Minibinder design against an alphaproteobacterial nitrogen fixation protein

A phenylalanine presented by a helix is the most distinctive residue of this site on a nitrogen fixation protein from Alphaproteobacteria. The site also takes in a second helical stretch and a strand rich in charged residues. None of the binders here has been made or assayed; their structures and binding effects are predictions.

Target sequence: MMLIGVTSQNFKTITKHAAKTRRFIIYSVDANEQIEETKRLDLPIEESLKEYDRKAIHPIYAVDVLLTGSCGDKFKKRLKRFDVDVVETDEADPLHAIKAYRADMASQTH

Starting binder, 68 residues: SLTRRERLRNKRMALIALGEMIKLGYVYSTSKTKGKTLAELEEENRRNMAELEKAEKEVAEKEEEENQ

Predicted complex (target, then binder):
């Protein structure tokens, strides 16, 4: 079971800029590659990726992977310390982005 | 470079942060097959935290054996 979060301010498409994001959709991916939306995080502005206390642990750190539009390298390194892989995607549709990510990971193990 | 025990502890701390947001009402269950109330989300999160704590203890015990 893998947990994949996406940044999504409108709960429909992936948000272009991670830093302004306070809303997330969380999916689970099982061993058979079945994708299910399980949770939504509709956080207050103080918990946006720009405004949260960087010395604290953000609730999105609970996922294994975070898919987003553009983000900075400092943000990627910060989340990597908590075993969260931040991956930039050009896909607007969350399911398309998750499938592309999983396919890319599978090809790297060949 | 973090040890495996430290990585598991960090994930448990992330679940604590998620649990605070669940308690405050900022998290929704959207699963069609396992729709969950607030209380069920809290209990699930508590069980996940306990599972990580158990894994941390098992790793710590194995590391002690390797250092003897």
């Amino acid at each position: 079971m893998m947990l994949i979060g996406v940044t999504s301010q409108n709960f429909k498409t992936i948000t272009k800029h991670a830093a302004k994001t306070r809303r997330f959709i969380i999916y689970s991916v099982d061993a058979n590659e079945q994708i299910e939306e399980t949770k939504r995080l509709d956080l207050p502005i103080e918990e946006s990726l720009k405004e949260y206390d960087r010395k604290a642990i953000h609730p999105i750190y609970a996922v294994d992977v975070l898919l987003t539009g553009s983000c900075g390298d400092k943000f990627k390194k910060r989340l990597k310390r908590f075993d969260v892989d931040v991956v930039e995607t050009d896909e607007a549709d969350p399911l398309h982005a998750i499938k592309a990510y999983r396919a890319d990971m599978a090809s790297q193990t060949h | 470079s973090l040890t495996r025990r430290e990585r598991l502890r960090n994930k448990r701390m992330a679940l604590i942060a998620l649990g605070e947001m669940i308690k405050l009402g900022y998290v929704y269950s959207t699963s069609k097959t396992k729709g969950k109330t607030l209380a069920e989300l809290e209990e699930e999160n508590r069980r996940n935290m306990a599972e990580l704590e158990k894994a941390e203890k098992e790793v710590a015990e194995k590391e002690e054996e390797e250092n003897q």

The binder's first helix lies across the helical part of the site, with N10 against that phenylalanine, target F82. Binder K11 hydrogen bonds to the backbone of target Y61, V63 and F82, while binder A17, L18 and M21 gather around target P59. Binder Y26, Y28 and T30 pair backbone to backbone with target D42, R40 and T38, and the second helix meets target K39. Each trial modifies the parent sequence, meaning the best design up to that point.

Trial 1 makes M13L+M21F+Y26I+Y28W, and predicted affinity falls sharply. In the parent sequence, M13 rests on target I57, M21 on target L43 and P59, Y26 on target L43 and P44, and Y28 on target R40 and D42. The variant cannot be placed reliably, so its contacts are unknown. Reshaping the packing of helix and strand together may be more than the site accommodates.

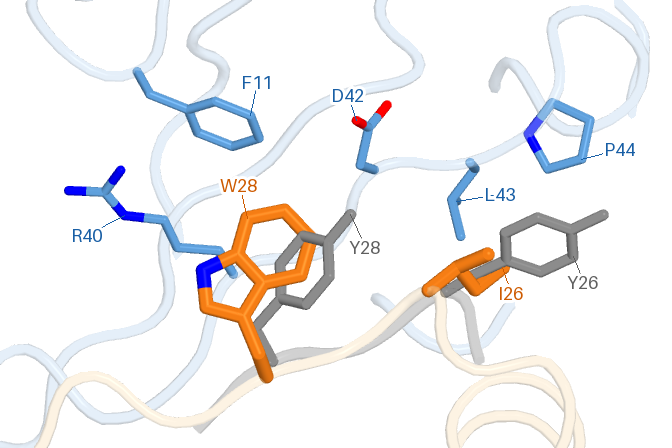
Y26I+Y28W near target R40, D42, L43 and P44, with old side chains in gray, new ones in orange and target residues in blue. Dashes in these pictures mark polar contacts in a single prediction; some don't hold up in repeat predictions, and the text doesn't count them.

Trial 2, L2Y+A14P+Y26S+S31F, is computed to be highly unfavorable. No dependable binding mode emerges. Proline may distort the first helix where A14 sits against target Y61 and A62. Serine also lacks the ring that Y26 lays on target L43 and P44, and phenylalanine cannot reproduce the hydrogen bond from S31 to target E36. Binder L2 only grazes target R81 to begin with.

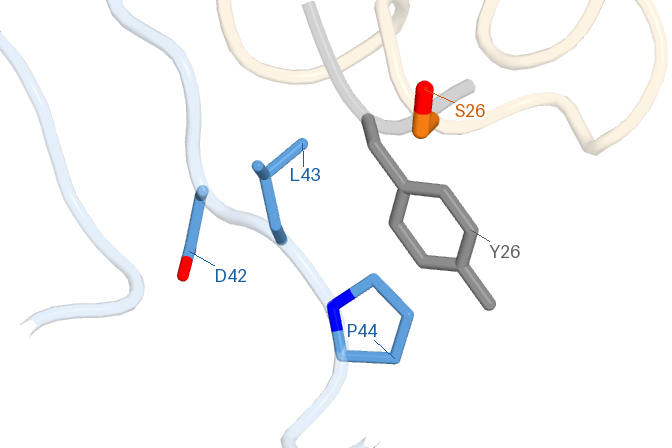
Y26S beside target D42, L43 and P44, with the variant superimposed on the parent's pose.

With S31E+E66Q in trial 3, the modelled interface deteriorates greatly. Loop residue S31 gives up its hydrogen bond to target E36, and the glutamate finds no lasting partner. Binder T30 loses its bonds to the backbone of target T38 and K39, and binder A17 leaves target I57. Since position 66 is off the interface either way, a disturbed loop is the likelier cause.

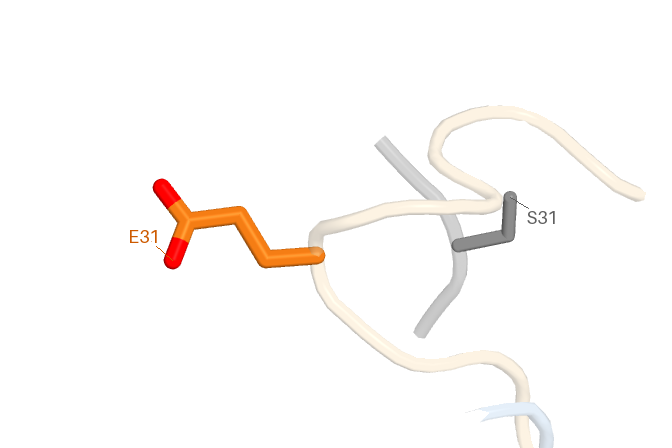
S31E, with the earlier binder superimposed on the new pose and no target residue near enough to draw.

Trial 4 introduces T37S+N48R, and predicted affinity rises. Neither original residue makes steady contact, nor does the new loop serine. The longer R48 reaches from the second helix just far enough to brush target L3 and A62, while binder K11 stops leaning on target D83. These small differences do not clearly explain the gain. Both substitutions enter the parent sequence.

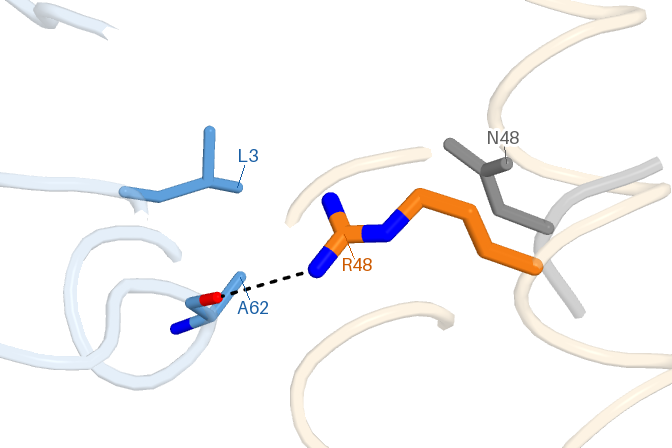
N48R with target L3 and A62.

In trial 5, L52V+K62E is expected to reduce affinity substantially. Both positions lie in the second helix and engage the target neither before nor after. The one difference, added packing of binder K11 on target A62, does not account for the result. Valine's weaker preference for helices or the charge reversal might affect the binder's own fold.

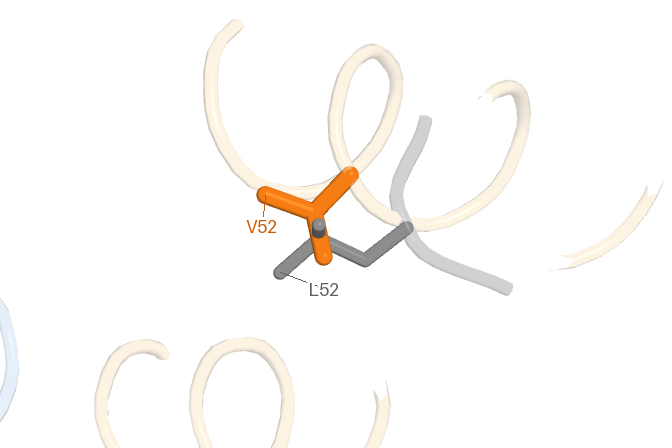
L52V, with no target residue within drawing range.

Trial 6 combines A14F+T30W+L41Q+E44Y and is predicted to diminish binding severely. The variant has no trustworthy pose. Phenylalanine may not fit where A14 meets target Y61 and A62, and tryptophan replaces the compact threonine that bonds to target E37. Binder L41 and E44 offer target K39 a nonpolar surface and a salt bridge, roles that glutamine and tyrosine are poorly equipped to fill.

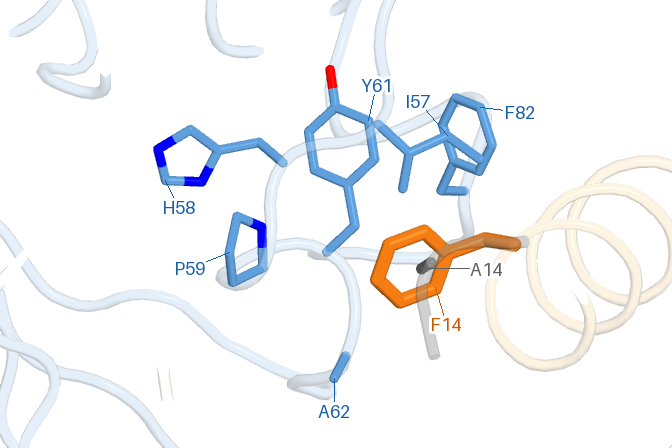
A14F among target I57, H58, P59, Y61, A62 and F82.

Y28E+S31K follows in trial 7, where predicted affinity falls steeply. Binder E28 keeps the backbone pairing with target R40 but loses the packing that the aromatic ring supplies. Binder K31 only skims target E36, E37 and T38, without serine's hydrogen bond. Elsewhere, binder L41 leaves target K39, although binder L18 gains target L41 and T30 bonds to the backbone of target E37. As neither charge at position 31 finds a firm partner, a small hydroxyl may matter more there than electrostatics.

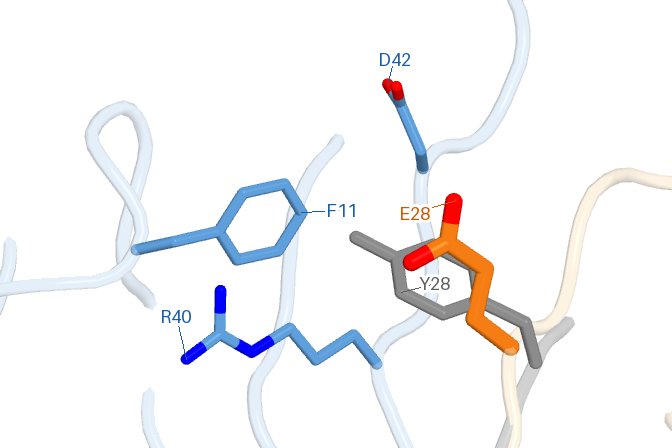
Y28E with target F11, R40 and D42.

Trial 8, M13Y+T30K, is computed to be unfavorable. Tyrosine covers target I57 as methionine does. Lysine still lies against target E37 and R40, but threonine's hydrogen bonds to target E37, T38 and K39 disappear, as does the bond from binder S31 to target E36. This points to T30K, although the two substitutions are not tested separately.

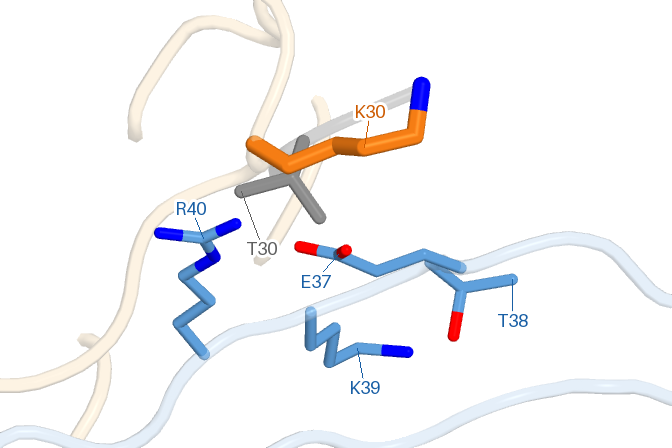
T30K alongside target E37, T38, K39 and R40.

Trial 9 makes M13K+G35P, and the modelled interface improves. Lysine keeps the contact with target I57, presumably through its aliphatic stem. Proline has no steady target contact but may stiffen the loop that follows the binder's strand. Binder K11 now packs against target A62, and binder M21 against target E47. The pair is carried forward, with their individual shares unknown.

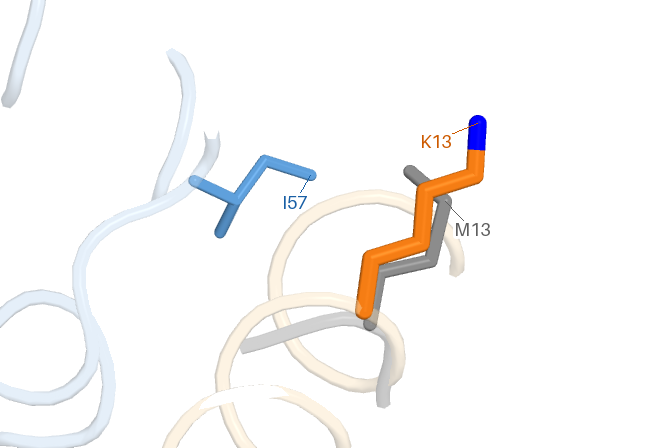
M13K next to target I57.

For L15P+V27L in trial 10, predicted affinity falls a long way. The variant settles into no reliable position. Binder L15 makes only glancing contact with target A62, but it sits within the first helix, where proline would remove a backbone hydrogen bond. Leucine may also suit the strand less well than the branched V27, which rests on target L41.

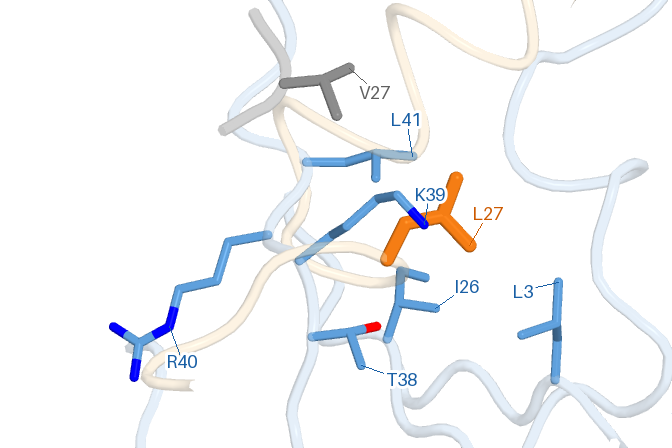
V27L near target L3, K39, R40 and L41, with the variant superimposed on the parent's pose.

Trial 11, E51S+E64A, leaves predicted affinity essentially unchanged. These second-helix positions have no persistent target contact with either the old or the new side chains, so the two charges appear dispensable. The substitutions are not retained.

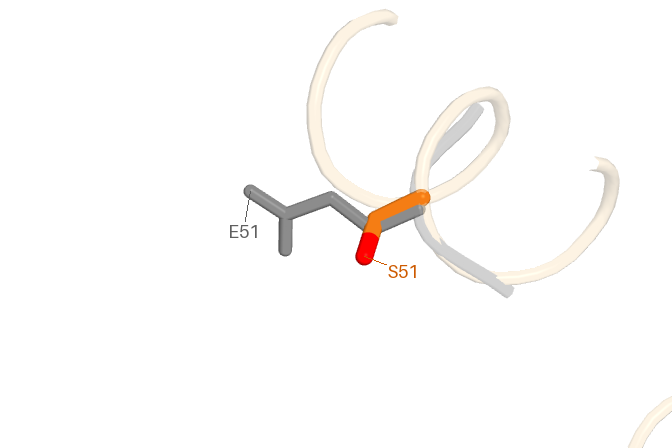
E51S, with no target residue close enough to show.

In trial 12, R7T+S31Y is expected to reduce affinity. Threonine still touches target D83 but cannot form arginine's salt bridge. Tyrosine lies against target E36 and T38, whereas S31 in the current parent sequence hydrogen bonds to both. Binder T33 also loses its bond to target E36, and binder M21 its contact with target E47. Added packing of binder V27 and Y28 on target K39 and D42 apparently does not compensate.

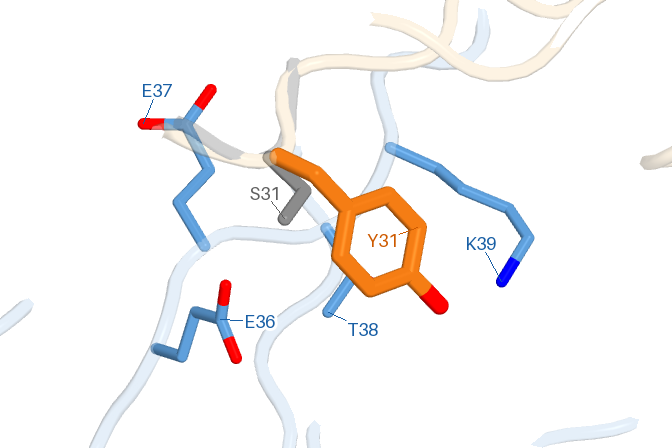
S31Y with target E36, E37, T38 and K39.

Trial 13 brings L2V+R4K+L24K+E42L, which is predicted to boost binding. Near the binder's N terminus, valine takes over leucine's contact with target R81; the other three positions, all helical, stay off the interface. Target R81 gains a salt bridge with binder E6 and packing from binder R7, while binder A17 and L18 release target I57 and A62, respectively. The start of the helix may settle better around R81, but no single substitution can be credited. All four join the parent sequence.

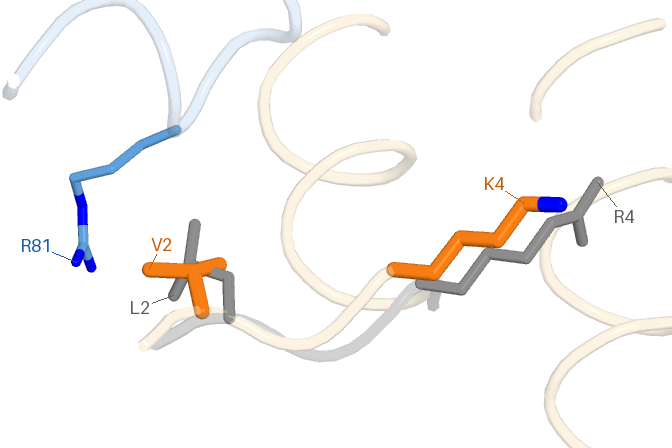
L2V+R4K with target R81.

With K11L+L15A in trial 14, the modelled interface deteriorates. Leucine has no amino group to bond with the backbone of target Y61, V63 and F82, and both positions lose their packing on target A62. Binder V2, E6 and R7 also disengage from target R81, suggesting that the middle of this helix helps position its beginning.

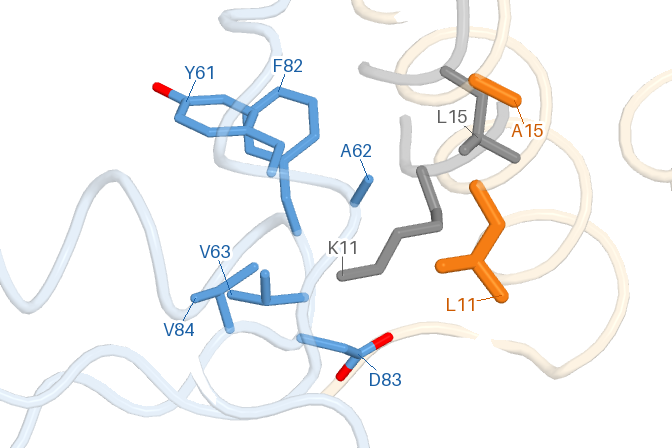
K11L+L15A facing target Y61, A62, V63 and F82.

Trial 15, K11W+A17Y, is computed to be strongly unfavorable. Tryptophan keeps the contact with target A62 and the bond to the backbone of target Y61, but loses those to V63 and F82. Tyrosine extends alanine's contact with target P59 to target I57, H58 and E47, hydrogen bonding to the last. The wider footprint may come at the cost of crowding, or may simply fail to repay the loss of lysine's bonds.

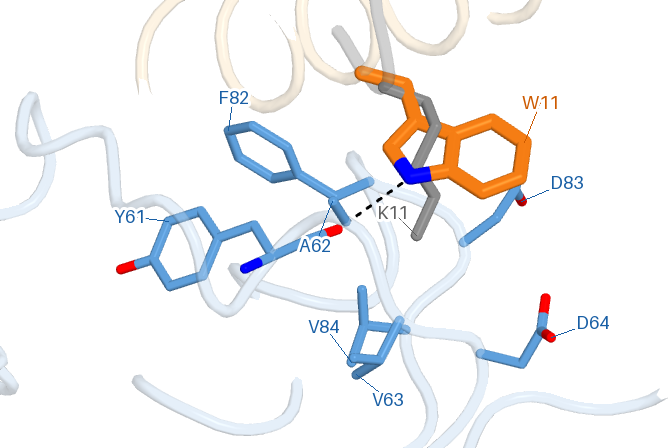
K11W among target Y61, A62, V63, F82 and D83.

Trial 16 makes E44D+R48E, and predicted affinity falls. Aspartate keeps the negative charge but loses the salt bridge to target K39, probably because it is too short. Glutamate cannot donate the hydrogen bond that R48 now makes to the backbone of target A62. Binder E6 and R7 lose their contacts with target R81 as well.

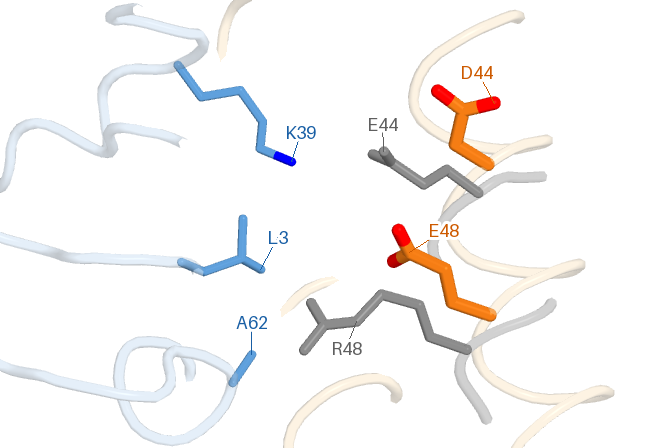
E44D+R48E with target L3, K39 and A62.

The best design overall is that of trial 13, carrying L2V+R4K+M13K+L24K+G35P+T37S+E42L+N48R. Its interface is modelled with confidence, and its predicted affinity is far above that of the starting binder.

Final binder: SVTKRERLRNKRKALIALGEMIKKGYVYSTSKTKPKSLAELLEENRRRMAELEKAEKEVAEKEEEENQ

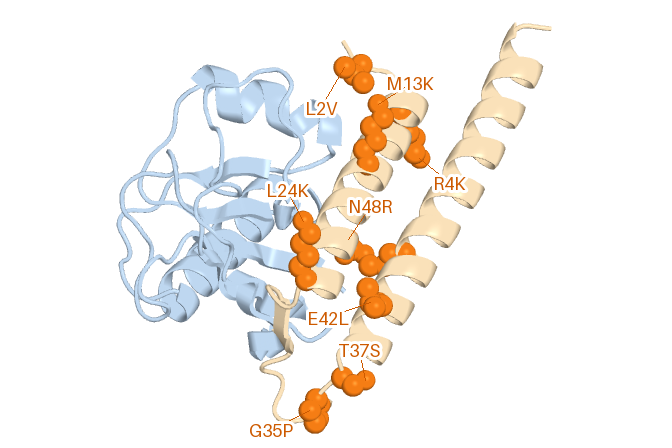
The final complex, with the target in pale blue, the binder in pale orange and side chains that differ from the start as orange spheres.

The predictions favor a first helix with lysine at position 11, donating hydrogen bonds to the backbone of target Y61, V63 and F82. Nearby, binder E6 and R7 supply opposite charges to target R81 and D83. Small residues at binder positions 14 and 17 and aliphatic ones at 15, 18 and 21 cover the patch around target P59 and A62, while position 13 reaches target I57 with varied side chains.

Along the target strand, the predictions favor intact backbone pairing, tyrosines at binder positions 26 and 28 with valine between them, and small hydroxyl residues at 30, 31 and 33 facing target E36 and E37. In the second helix, they favor leucine at 41 and glutamate at 44 for target K39, and arginine at 48 for the backbone of target A62. Although every trial changes several residues at once, the pattern argues against proline in the first helix, bulky or charged residues at 30 and 31, and hydrophobic replacements for K11. Positions away from the interface also call for care, since substitutions there can sharply lower predicted affinity.